Scientist: The target is the YEATS domain of Arabidopsis thaliana transcription initiation factor TFIID subunit 14b.

Target: KLKDIEISVPIVYGNVAFWLGKKASEYQSHKWAVYVRGATNEDISVVVKKVVFQLHSSFNSPTRVIEEPPFEVSESGWGEFEIAMTLHFHSDVCDKPLSLYHHLKLYPEDESGPLTMKKPVVVESYDEIVFPDPSESFLARVQNH

Starting minibinder: GGYSKEEREALYKIVEAMIKYYRRKRKEANEAYMDAERRRGEVSEEEKKRLYKEFHKKSFFFDKLSQIYDYQEDDAVEQYMELLEKIRNN

In silico complex, binder last:
Amino acid sequence: KLKDIEISVPIVYGNVAFWLGKKASEYQSHKWAVYVRGATNEDISVVVKKVVFQLHSSFNSPTRVIEEPPFEVSESGWGEFEIAMTLHFHSDVCDKPLSLYHHLKLYPEDESGPLTMKKPVVVESYDEIVFPDPSESFLARVQNH
Amino acid sequence: GGYSKEEREALYKIVEAMIKYYRRKRKEANEAYMDAERRRGEVSEEEKKRLYKEFHKKSFFFDKLSQIYDYQEDDAVEQYMELLEKIRNN
């Protein structure tokens, strides 16, 4: 363990949604993707081993495990709900998973924004994962990436 | 049949007002559903399903109104009348 050193990993997580327009149906009005990525699109698989996405129970196999980038799930539907994203790290990074929560947004709600669903909806959260006192192998991997 | 330019323009003003109404109602229904989900054990599964159905209904109406407004097809008036029947009957 290396004392007084911190490794910071800036991330973005959220969703993008596209209205299907004329092709929208009663239960399939949008296509969307929920994701976790590096804030400047860095490869976060350096620290993240896998991401487990928990979708609404109405989806087939609602627990989705993504073990390599891009850490994302794409689906279609009409509904908005909370999606849990559990980041699992490599053993030399951290043995405690991190859970993030995102409320899926498909529809414009802002009175000053678009009247209809013509423009894609993008809702993202920006955050930073801080790893204090990293192992030597972890630091070396980050420095070589 | 055929509708004048003025009649179609009046339609789109009505549809715009309806979009604003259903945008708000959809948001309210979503908030009610989310609140019910947070109250684990305090709200029955039957009531949660009812709230989710209301949320779906409002989302569907918002979607159909948006289609009428954005695409402005030749049969927009007919599309709107069909939608009104669904609103009235549901």

Colleague: All structures and binding effects here are computed rather than measured, so they may be mistaken.

Scientist: In the binder's second helix, S66, Q67 and D70 sit against target W19, G21 and T116. What does S66M+Q67E+D70E do?

Colleague: The calculation is indifferent, so the start remains the running best. Binder M66 and E70 reach target M117, but E67 loses the backbone hydrogen bond to target G21. Gains and losses may cancel.

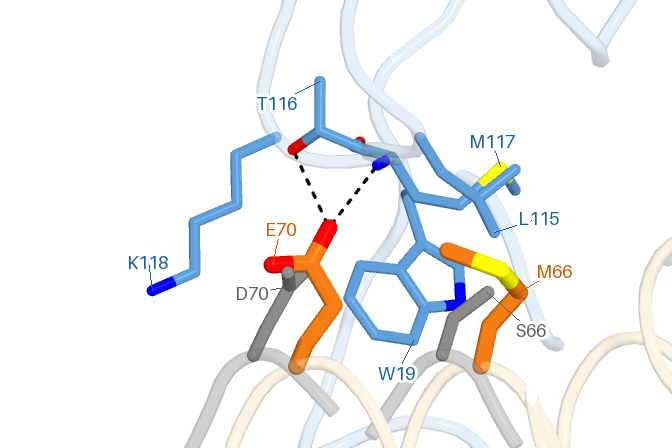
D70E and S66M, old side chains gray and new orange, beside target W19, T116 and M117 in blue. Throughout, dashed lines are the polar contacts of just the one model drawn; the text follows the consensus of the predictions, so the two can differ.

Scientist: And Q67Y+Y69M+Y71K? Binder Q67 and Y71 touch target W19 and nearby backbone, while Y69 meets target L115.

Colleague: That is expected to hurt badly. No reliable binding arrangement emerges, so contacts cannot explain why.

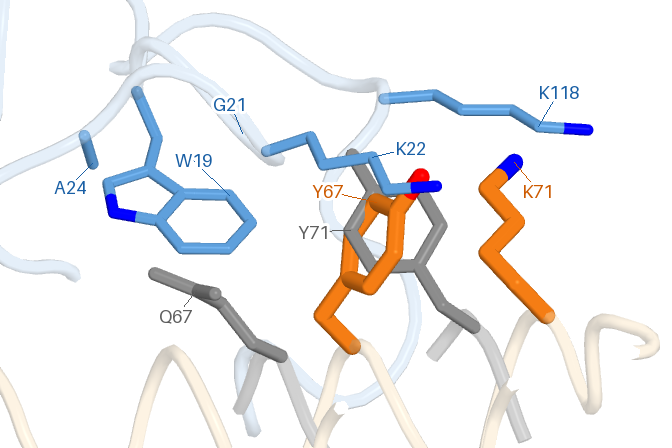
Q67Y and Y71K near target W19, G21 and K22.

Scientist: K20Y+M34N+Y52R+D70E changes residues touching target L115, H103, the H56/W78 pair and T116, respectively. How does it fare?

Colleague: It is disfavored. Binder R52 still reaches both rings, but Y33 loses its hydrogen bond to target H56, and R26 its salt bridge to target E80. Arginine may fit this aromatic patch less well than tyrosine.

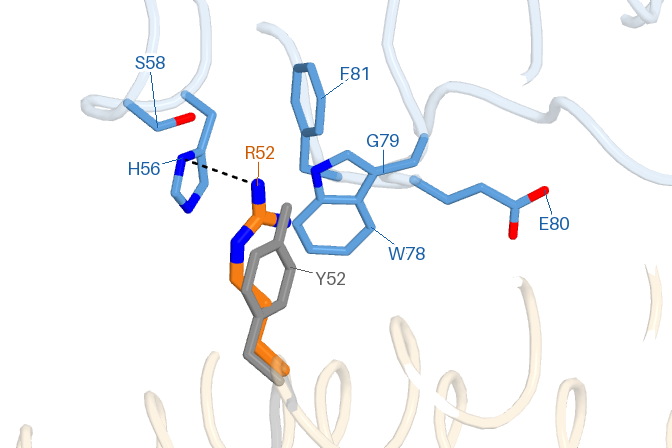
Y52R beside target H56 and W78.

Scientist: What about M34N+D63N+D70E? Binder M34 rests on target H103, while D63 and D70 hydrogen-bond to target W19 and T116.

Colleague: This mutant is expected to help and becomes the running best. Binder N34 hydrogen-bonds to target H103, E70 shifts to target P114, and N63 links target W19 and Y107. An amide both donates and accepts hydrogen bonds, which may suit that spot better than a charge.

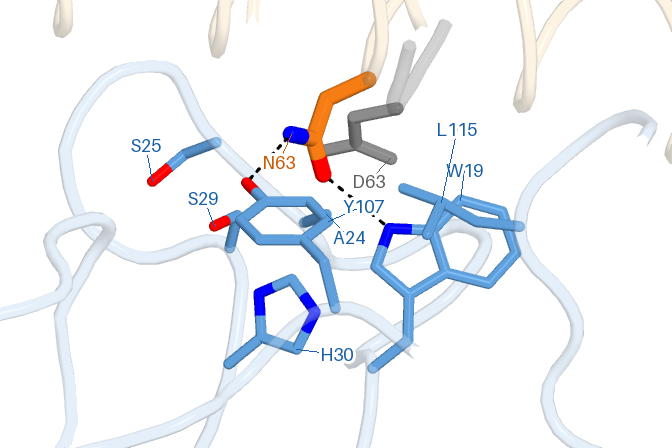
D63N with target W19, Y107 and L115.

Scientist: On that background, what does Y52R+F55D+Q67E+R88K do? Binder Y52 and F55 touch target W78, Q67 meets target W19, and R88 has no stable partner.

Colleague: It is expected to hurt greatly. With no dependable pose, blame cannot be assigned, though Y52R also appears in an earlier setback.

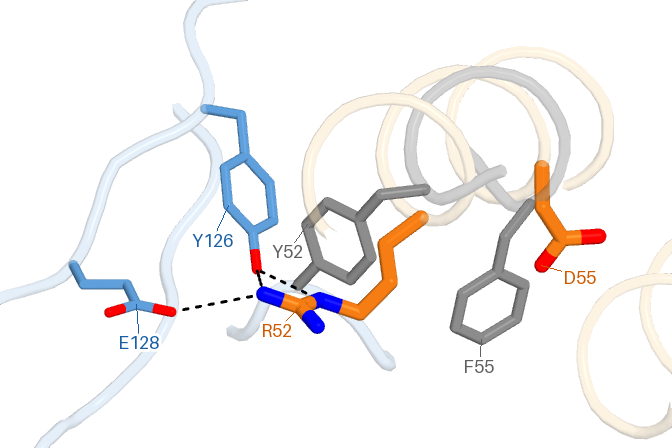
Y52R and F55D, with the old binder overlaid on the new pose, near target Y126 and E128.

Scientist: And R23I+H56M+S66Y+E70V? Binder R23, H56 and S66 hydrogen-bond to the target's backbone, and E70 touches target P114.

Colleague: The calculation strongly disfavors it and cannot place the binder with confidence. Lost hydrogen bonds or crowding by tyrosine are only guesses.

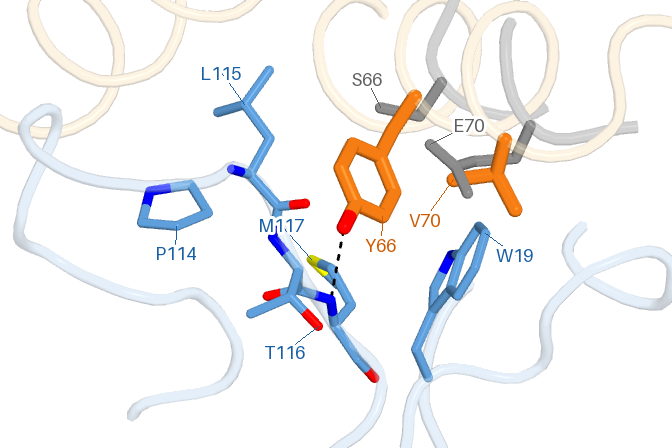
S66Y and E70V near target W19, P114 and L115.

Scientist: Consider R26S+N30R+H56L+F62Y. Binder R26 and N30 engage target E80, H56 touches target E26, Y27 and W78, and F62 lies against target Y107.

Colleague: It is heavily disfavored. Binder R30 takes over the salt bridge to target E80 but approaches positively charged target K105, while L56 keeps only target W78. Repulsion and lost contacts probably outweigh binder Y62's new backbone hydrogen bond.

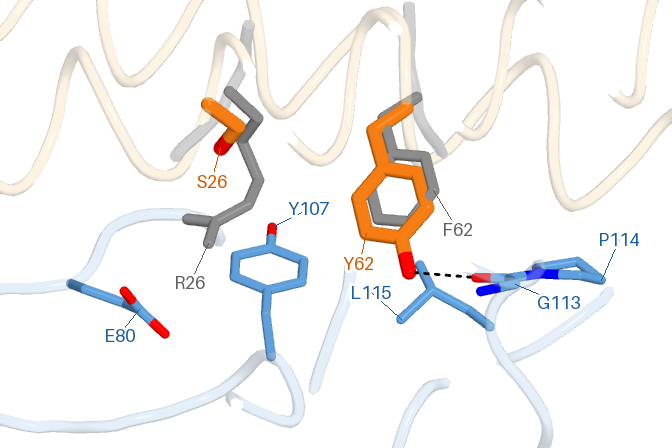
F62Y and R26S with target E80, Y107 and G113.

Scientist: And R26L+Y52S+S59D+E73W? Binder R26 and E73 pair with target E80 and K22, while Y52 and S59 touch target W78.

Colleague: That is expected to hurt a great deal. Both salt bridges disappear, and small S52 only grazes target W78. Binder D59's hydrogen bond to target Y107 apparently cannot compensate.

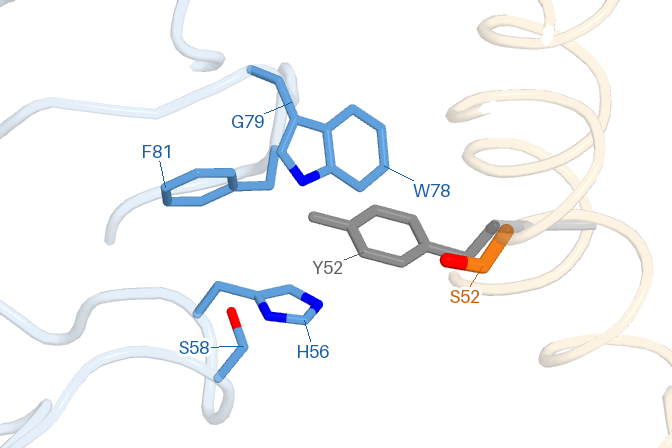
Y52S beside target H56 and W78.

Scientist: N34M+E70D+Y71F restores two starting residues, at sites touching target H103 and P114, and removes the hydroxyl bonded to target K22's backbone. What follows?

Colleague: Little change is predicted, and the running best stays. Binder D70 hydrogen-bonds to target T116, and F71 retains the ring packing. Since N63 remains, D63N probably drives the earlier gain.

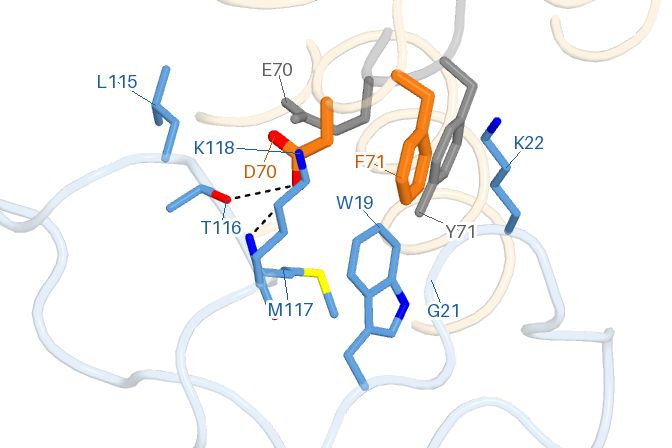
Y71F and E70D near target W19, K22 and T116.

Scientist: How about I19W+N34H+Y71I+E73D? Binder I19 touches target G113 and P114, N34 meets target H103, and Y71 and E73 hold target K22.

Colleague: It is sharply disfavored. Binder W19 and H34 keep their sites' partners, but I71 and D73 disengage. Phenylalanine's acceptability at 71 suggests that the missing ring matters.

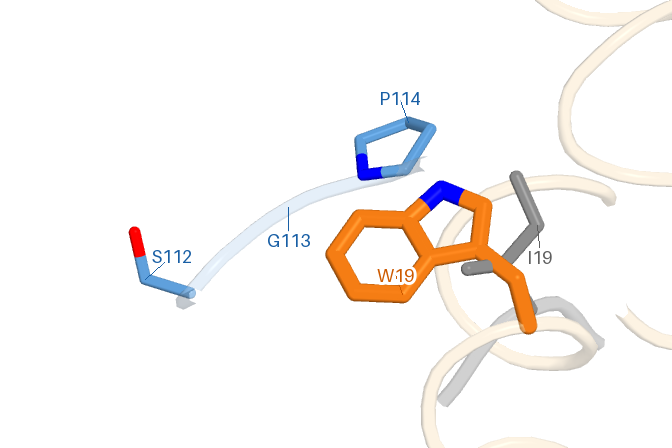
I19W against target S112, G113 and P114.

Scientist: In K20Y+S66M+R88K, only binder S66 has steady contacts beforehand, with target W19, P114 and L115. What is predicted?

Colleague: The calculation favors it, making it the running best. Binder Y20 lies on target L115, M66 spans target W19 and L115 through M117, and K88 stays unengaged. Added hydrophobic packing may explain it, although both interface mutations also appear in mutants that bring no gain.

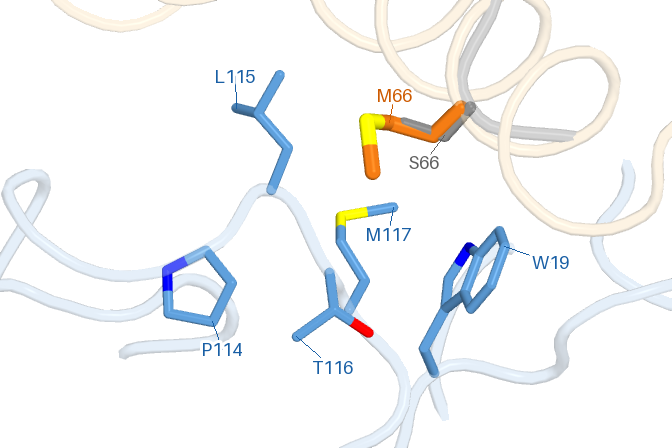
S66M among target W19, L115, T116 and M117.

Scientist: And I14L+Y22F+F55D+E73D? Binder I14 and Y22 lack stable target contacts, F55 touches target W78 and E80, and E73 pairs with target K22.

Colleague: Together they are expected to help, and all carry forward. Binder D55 retains target W78, D73 keeps the salt bridge, and N30 switches to target E80's backbone. These contacts do not clearly explain the gain.

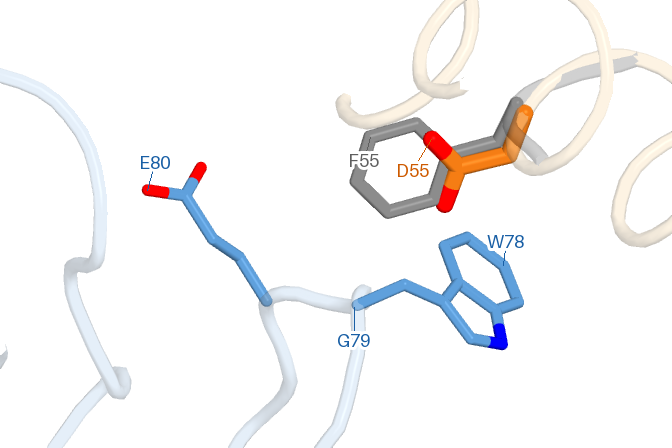
F55D beside target W78, G79 and E80.

Scientist: What of R26Y+Y52M+N63W+E70Q? Binder R26 pairs with target E80, Y52 touches target H56 and W78, N63 links target W19 and Y107, and E70 bonds to target T116.

Colleague: This is strongly disfavored. Binder Q70 preserves its hydrogen bonds, but Y26 cannot form a salt bridge, M52 loses target H56, and bulky W63 abandons both amide partners. Those losses are the likelier causes.

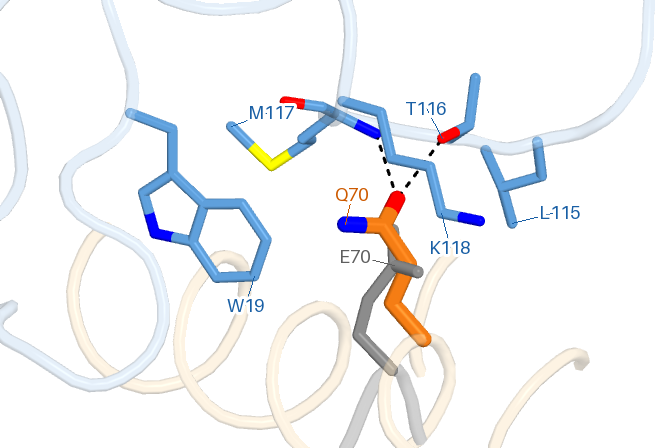
E70Q near target T116, M117 and K118.

Scientist: And N30L+F62W+E70Y? Binder N30 bonds to target E80's backbone, F62 touches target Y107 and M117, and E70 bonds to target T116 and M117.

Colleague: It is expected to hurt. Those hydrogen bonds vanish and binder W62 loses target M117, which probably outweighs Y70's new bond to target K118.

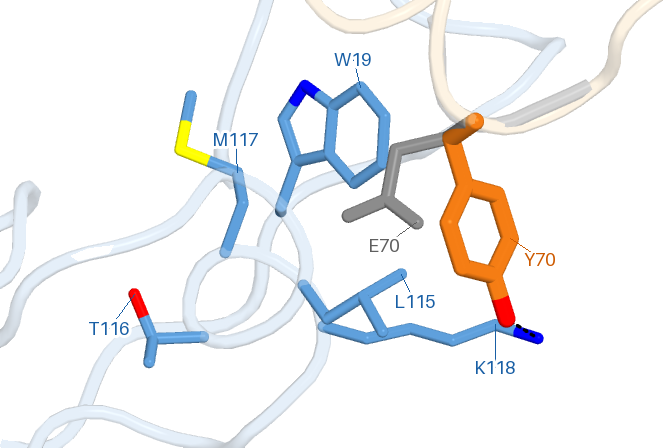
E70Y with target W19, L115 and K118.

Scientist: Which design comes out best overall?

Colleague: The one carrying I14L+K20Y+Y22F+M34N+F55D+D63N+S66M+D70E+E73D+R88K, which is strongly favored over the start and has a confidently predicted interface.

Final sequence: GGYSKEEREALYKLVEAMIYYFRRKRKEANEAYNDAERRRGEVSEEEKKRLYKEDHKKSFFFNKLMQIYEYQDDDAVEQYMELLEKIKNN

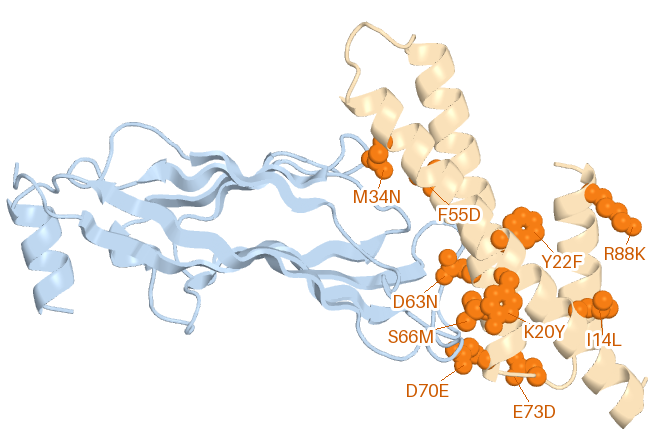
The final complex, target pale blue and binder pale orange, with side chains changed from the start as orange spheres.

Scientist: What does this target want from a binder?

Colleague: Mutations come in groups here, so individual preferences are inferred. The predictions favor binder Y52 and H56 around target W78, a neutral amide at 63 between target W19 and Y107, and an aromatic ring at 71 against target W19. Hydrophobic Y20 and M66 suit the target's L115 to M117 stretch. Arginine at 26 complements target E80, while acids at 70 and 73 engage target T116 and K22.

Mutants that remove those rings or salt bridges, put bulk at 63, or trade backbone hydrogen bonds for greasy side chains are generally disfavored.